# A nanobody against a moss DUF7748 protein

The starting design is a nanobody (VHH) modeled against the strands of a DUF7748 domain-containing protein from Physcomitrium patens.

Target sequence: MVTTIIHNTTDDEFSVNGGNAGIYRHITNLAAGMECEVDHKPSATYRDYVLVIVEDGLKLFISPEHILQFDKISVMKKNEGGYEIKGRDRPPRGLLNTIKGLFRF

Starting nanobody: QVQLVESGGGLVQAGGSLRLSCAASGSTIRNYDMGWYRQAPGKQREVVATSSSGGIIMYADSVKGRFTISRDNDKNTVDLQMNNLKPEDTADYYCRAVDVSDIERQKPYWGQGTQVTVSS

Modelled complex:
């Protein structure tokens, strides 16, 4: 299972909806400052998300590339209005293997 | 449409417990995201706990370990068990339901609120 954290750093509430082949289903609403974990199978490489601001319907898309690249995605409000995401890179698998190789004699 | 009626508020001493109940009518809450919110005098309304229609439960950091939200789709109720109450928990507590069947037109419904006062 691959886990991604979605963190709402804004003062707005949004709905987290999971996509598979363009069809979205509701997962949870995420109030200001809260975070949730979403899990998916490694074979679900087409998983994306749409975040919908509950009161006004604005949408922010989280792409499959974001999900594969980041273990945490933070939603941030831009100074001029609107929203953006900031991702935290997953630990490199090669780095973990290198560390294990150094300690396996 | 769903109507929400909160009950169980009152006056309690610090360290005490209180159980709030939210009774829903007009619709089943099965497809609703349910939550408890609170508003202290002079403050913005804030989330306390949520129970998504899909079974995800979340708490505000300030209440984790002390409060428990529970949903009963058969009784059409959402309860908030509040333990180890502190004076800063004093607020009007509101039940909220969000119809999530249409992700583009989610509509929130609010109860009228129930007052909780925690004396020191």
């Amino acid at each position: 299972m691959v886990t991604t954290i979605i963190h709402n750093t804004t003062d707005d509430e949004f709905s987290v909806n999971g996509g598979n082949a363009g069809i979205y289903r509701h997962i949870t609403n995420l109030a200001a400052g809260m975070e949730c974990e979403v899990d998916h199978k490694p074979s679900a490489t087409y998983r994306d998300y749409v975040l919908v601001i509950v009161e006004d319907g604005l949408k922010l898309f989280i792409s499959p590339e974001h999900i594969l690249q980041f273990d945490k995605i933070s939603v941030m409000k831009k100074n001029e209005g609107g929203y953006e995401i900031k991702g935290r890179d997953r630990p490199p698998r090669g780095l973990l293997n290198t560390i294990k190789g150094l300690f396996r004699f | 449409q769903v109507q929400l009626v909160e009950s169980g508020g009152g006056l309690v001493q610090a360290g005490g417990s209180l159980r709030l109940s939210c009774a829903a009518s007009g619709s089943t809450i099965r497809n609703y995201d349910m939550g408890w919110y609170r508003q202290a005098p002079g403050k913005q309304r804030e989330v306390v706990a949520t129970s998504s229609s899909g079974g995800i439960i979340m708490y505000a950091d300030s209440v984790k370990g002390r409060f428990t939200i529970s949903r009963d789709n058969d009784k059409n109720t959402v309860d908030l068990q509040m333990n180890n109450l502190k004076p800063e928990d004093t607020a009007d507590y509101y039940c909220r339901a969000v119809d999530v069947s249409d992700i583009e037109r989610q509509k929130p419904y609010w109860g009228q609120g129930t007052q909780v006062t925690v004396s020191s």

Numbering is sequential along each chain, not by an antibody scheme. All structures and binding outcomes here are computed, and none has been measured.

In CDR1, Asp33 hydrogen-bonds to the target's His26 and Asn29 backbone. In CDR2, Ser52 bonds to the target's Ile27 backbone, while Ile56 and Met58 lie against its Thr28. Framework Val47 covers target Ala31 and Met34. CDR3 makes salt bridges from Arg96 to target Glu13 and from Glu104 to target Lys59, and rests Val100 on target His26.

## CDR2 and CDR3 along the strands

The first step models S53Y/R96K/V98Q, and it appears to impair binding. The binder's Ser53 and Val98 only graze the target, whereas Arg96 pairs with target Glu13. Lysine keeps the charge but may not reproduce arginine's reach and hydrogen bonding. The variant has no reliable pose, so this remains a guess.

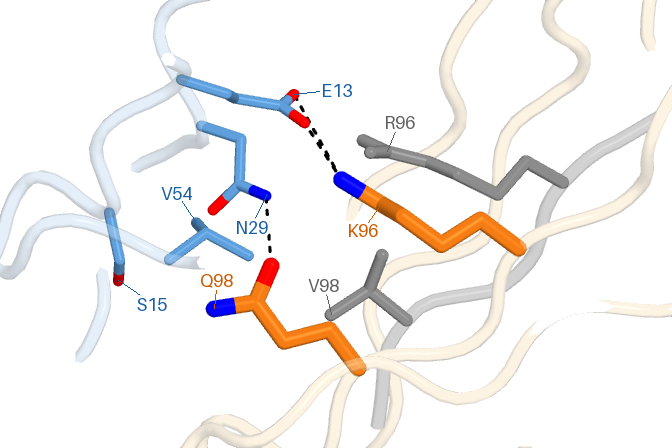
R96K and V98Q near target Glu13, Ser15, Asn29 and Val54, with old side chains gray, new ones orange and target residues blue. Here and below, any dashes link polar atoms that lie close in one sampled model; the text counts only contacts that most of the models share.

With S52Q/Y59S, predicted binding is likely worse than that of the best design so far, still the starting one. The binder's Tyr59 only brushes target Met34, but Ser52 sits close against the target backbone, where glutamine may be too long. No dependable placement emerges.

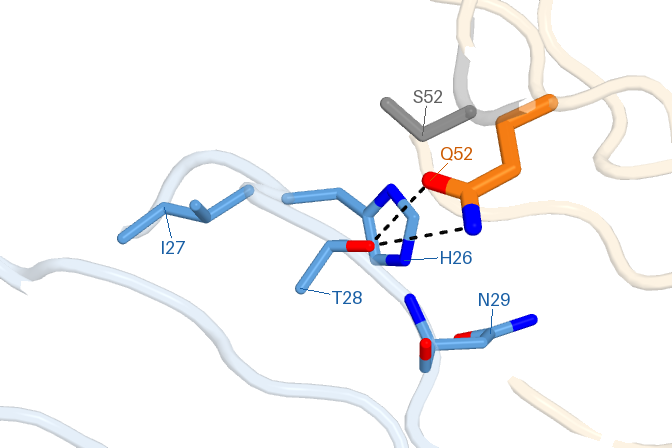
S52Q beside target His26, Ile27, Thr28 and Asn29.

For the binder carrying M58L/I103W, modeled association is strongly favored over the starting design. Ile103 touched only the target's Asn17 and Tyr24; tryptophan adds Val50, Val52 and Lys59. Its broad ring plausibly buries a greasy patch that isoleucine cannot span. The leucine shifts from target Thr28 and Leu30 to Met34, while the binder's Gln106 gains a bond to target His26 and Asp33 loses its backbone bond. The swaps share the credit, and both carry forward.

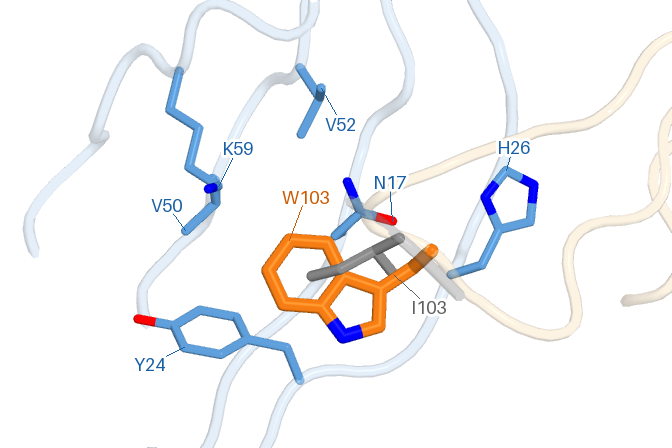
I103W among target Asn17, Tyr24, His26, Val50, Val52 and Lys59.

Modeled on this new base, S52K appears to impair binding severely, leaving no credible pose. The lone swap removes the hydroxyl that suits the target's Ile27 backbone and puts a long, charged chain beside its Thr28. Together with the earlier glutamine, it suggests room for only a small residue.

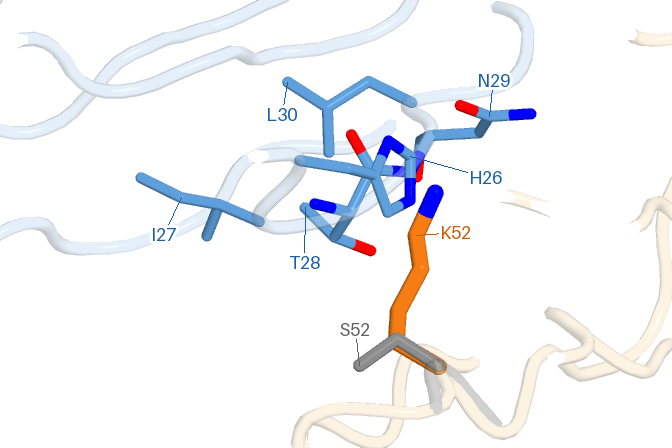
S52K laid onto the earlier design's pose, near target His26, Ile27, Thr28 and Asn29.

## Around the target's Glu13 and His26

Predicted binding for D33L/R96Y is likely far worse than that of the best design so far. Leucine cannot make Asp33's hydrogen bond to target His26, and tyrosine has no charge to offer target Glu13. Either loss could explain why the complex becomes uncertain.

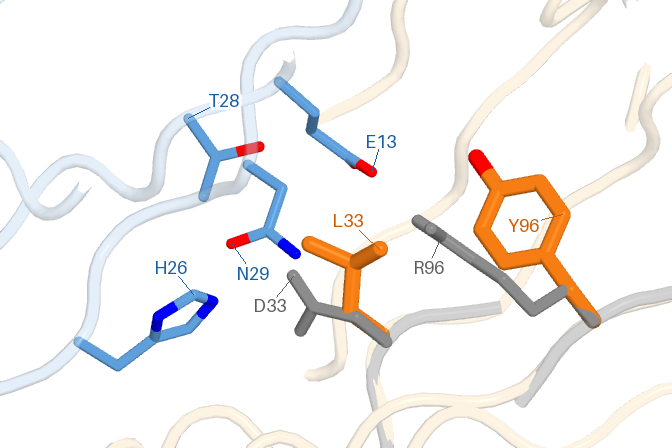
D33L and R96Y laid onto the earlier design's pose, near target Glu13, His26 and Asn29.

With D33S/R96Y/Q106K, modeled association is strongly disfavored, again without a trustworthy pose. A small polar residue at binder position 33 brings no rescue here. The salt bridge is still missing, however, and lysine replaces a glutamine that bonded to target His26 and Asn29.

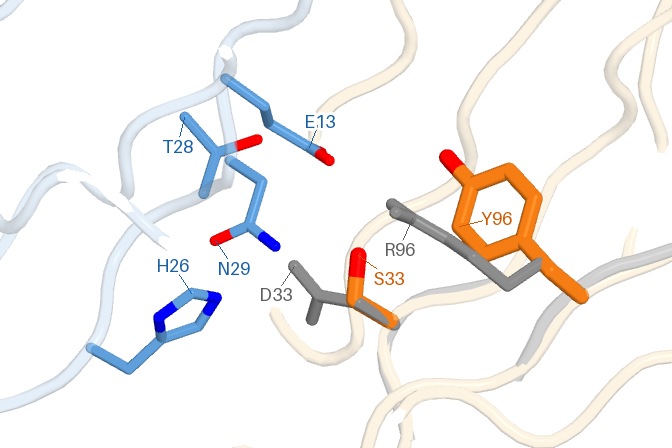
D33S and R96Y laid onto the earlier design's pose, near target Glu13, His26 and Thr28.

## The nonpolar contacts

The next step models L58N/W103I, which appears to weaken binding greatly. It gives up the tryptophan's broad coverage and makes the residue facing target Met34 polar. The starting design docks with Ile103 and this variant does not dock convincingly, so the asparagine may contribute too.

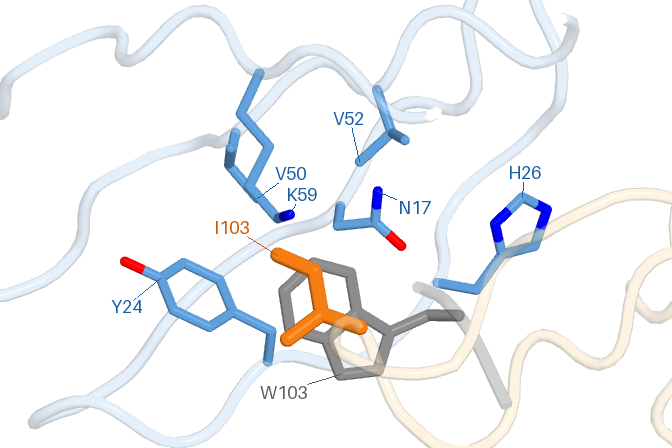
W103I among target Asn17, Tyr24, Val50, Val52 and Lys59.

For Q106M, predicted binding is likely better than that of the best design so far. Glutamine bonded to the target's His26 and Asn29; methionine instead lies against its Ser15, Val52 and Val54, and forms a backbone-to-backbone hydrogen bond with its Glu55. A flexible, nonpolar chain seems well suited to those valines. Elsewhere, the binder's Asp33 regains its backbone bond and Ile56 reaches target Ile27, while Leu58 and Glu104 lose some packing. The swap is kept.

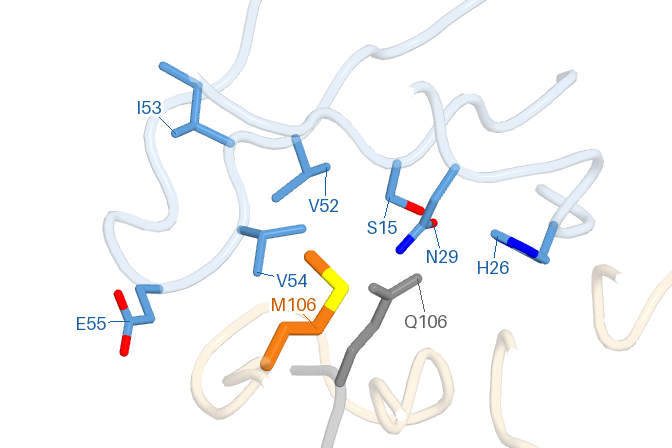
Q106M near target Ser15, His26, Asn29, Val52, Val54 and Glu55.

For the binder carrying V98P, modeled association is strongly disfavored. Val98 now leans on target Val54. Proline is also nonpolar, but it restricts the backbone and lacks an amide hydrogen, so a distorted CDR3 may be why no clear pose is found.

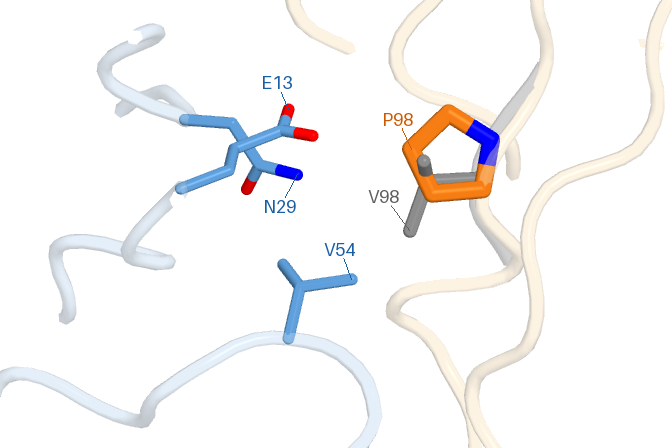
V98P laid onto the earlier design's pose, near target Glu13, Asn29 and Val54.

When D33E/I56L/L58F is modeled, it appears to impair binding heavily. These conservative swaps lengthen the acid at target His26 and Asn29, move a branch next to target Ile27 and Thr28, and enlarge a lightly touching leucine. Shape may matter as much as chemical class, though no reliable complex shows which swap is responsible.

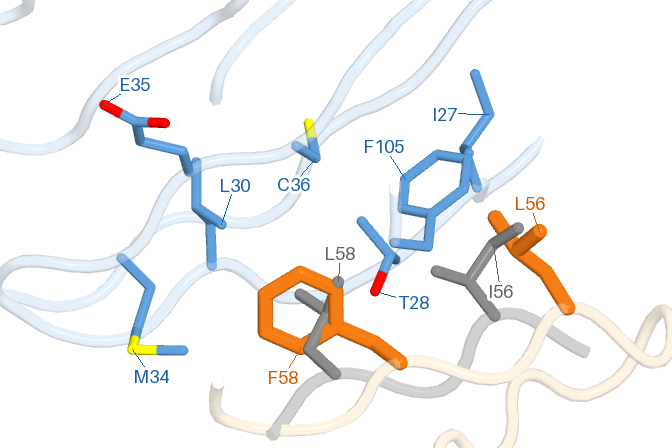
L58F and I56L near target Ile27, Thr28, Leu30 and Met34.

Predicted binding for D33L/S53N/M106F is likely much worse than that of the best design so far. Asp33's hydrogen bonds go, the peripheral Ser53 grows, and a rigid ring replaces the methionine on the target's valines. Without a convincing pose, their effects cannot be separated.

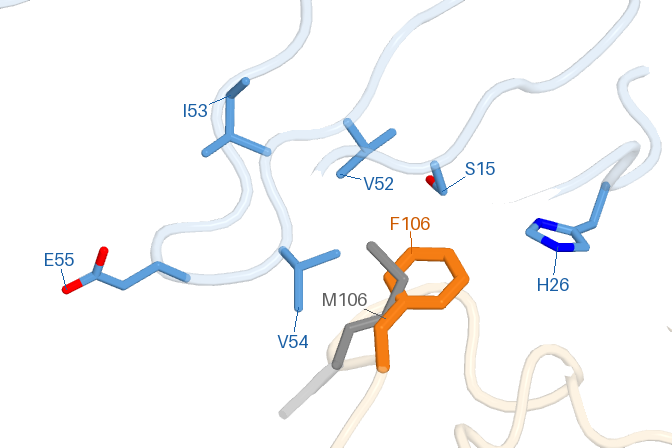
M106F near target Ser15, Val52, Val54 and Glu55.

## CDR3 around the target's Val54

With I57T/V98I/E104T, modeled association is favored over the best design so far. Binder position 57 has no steady contact before or after, Ile98 keeps valine's contact with target Val54, and Thr104 gives up the salt bridge to target Lys59. Framework Tyr37 gains a hydrogen bond to target Glu13, while Asp33 leaves target His26 and sits near that same like-charged glutamate. These mixed changes do not clearly explain the gain, but the Lys59 bridge seems dispensable. All three swaps carry forward.

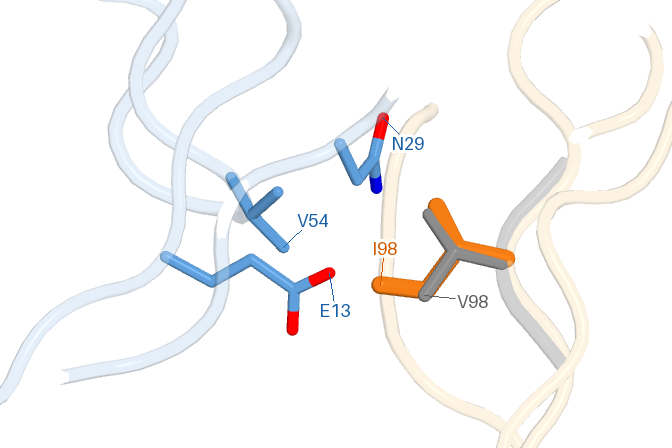
V98I near target Glu13, Asn29 and Val54.

Modeled alone, M106F appears to impair binding sharply. Phenylalanine still touches the target's Ser15, Val52 and Val54, but the backbone bond to its Glu55 disappears. The binder's Ile98 and Lys107 also lose their hold on target Val54 and Glu55. The stiff ring probably displaces the loop, and restored contacts with target His26 and Met34 do not compensate.

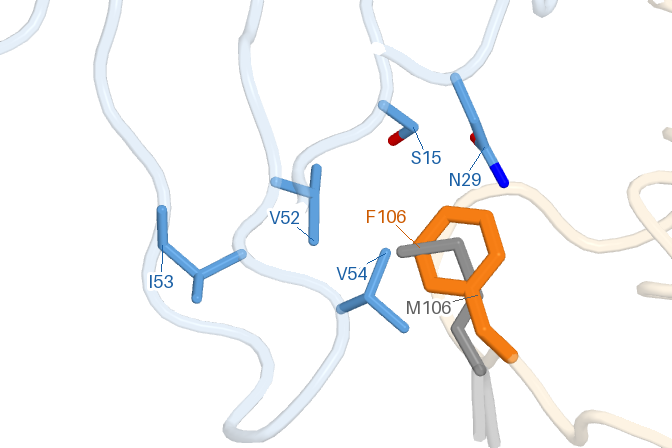
M106F near target Ser15, Asn29, Val52 and Val54.

For I98Q/W103S/M106K, predicted binding is likely far worse than that of the best design so far. Gln98 leaves target Val54 and only skims Asn29, while Ser103 and Lys106 make no steady contact. Tyr37's bond to target Glu13 goes too. The binder still docks and Asp33 returns to target His26, but polar replacements apparently leave the valine-rich patch uncovered.

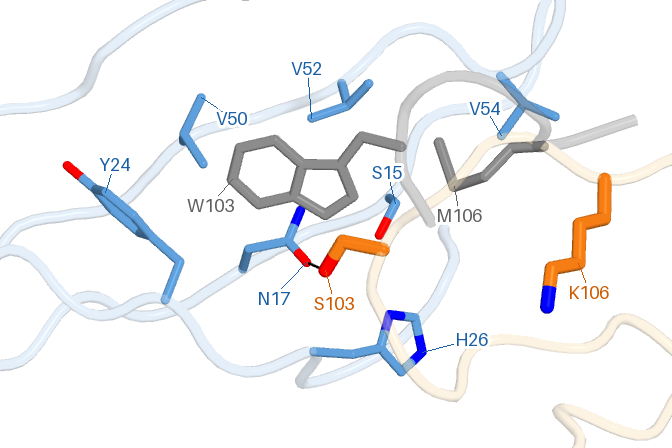
W103S and M106K near target Asn17, Tyr24, Val50, Val52 and Val54.

## CDR1 and CDR2 beside the target's Asn29

For the binder carrying D33A/S53L/L58F, modeled association is strongly disfavored, with no secure placement. Alanine removes the like charge near target Glu13, but also the side chain that bonds to the target's Asn29 backbone. That loss may outweigh any relief, or the larger CDR2 residues may crowd the target.

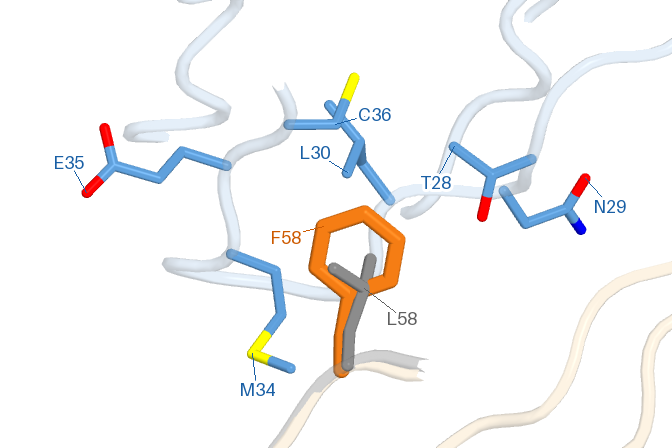
L58F laid onto the earlier design's pose, near target Thr28, Leu30, Met34 and Glu35.

This step models D33L/S53R/G54T, and it appears to impair binding greatly, leaving the pose unresolved. Asp33's backbone bond is sacrificed again, and two small binder residues that skirt target His26 become bulkier. Losing glycine may also strain the CDR2 turn.

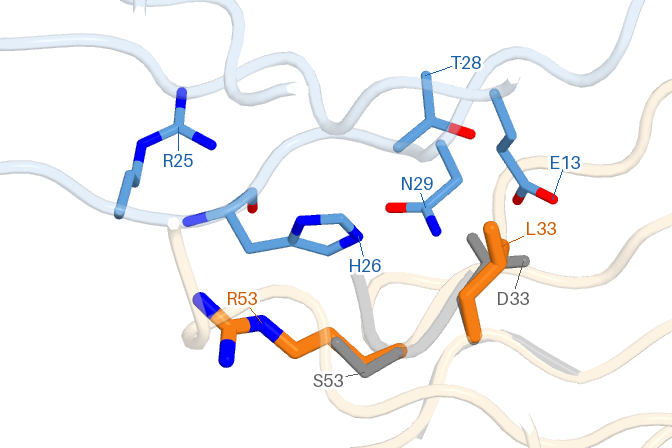
D33L and S53R laid onto the earlier design's pose, near target Glu13, Arg25, His26 and Asn29.

## What the target wants

The best design overall carries I57T/M58L/V98I/I103W/E104T/Q106M. It is predicted to bind far better than the starting design, with a confidently modeled interface.

Final nanobody: QVQLVESGGGLVQAGGSLRLSCAASGSTIRNYDMGWYRQAPGKQREVVATSSSGGITLYADSVKGRFTISRDNDKNTVDLQMNNLKPEDTADYYCRAIDVSDWTRMKPYWGQGTQVTVSS

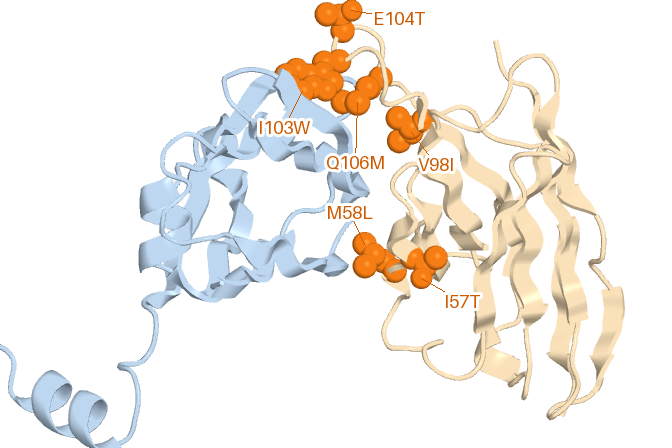
The whole final complex, with the target pale blue, the binder pale orange and side chains that differ from the start as orange spheres.

The predictions favor nonpolar CDR3 coverage of the target's Tyr24, Val50, Val52 and Val54: a broad aromatic at binder position 103, flexible methionine at 106, and valine or isoleucine at 98. Methionine has the most direct support, beating both glutamine and phenylalanine in single swaps.

They also favor keeping the binder's polar anchors: small Ser52 at the target's Ile27 backbone, Asp33 at its Asn29 backbone, and Arg96 with Tyr37 at its Glu13. Every variant replacing Asp33 or Arg96 fares worse, though neither is changed alone. The binder's Val47, Ile56 and Val100 supply supporting packing, and Glu104's salt bridge appears optional.

The predictions argue against long side chains at binder position 52, proline at 98, phenylalanine at 106 and polar residues across the valine patch. Added bulk at 53, 54 or 58 is also suspect, but that evidence comes only from combined swaps.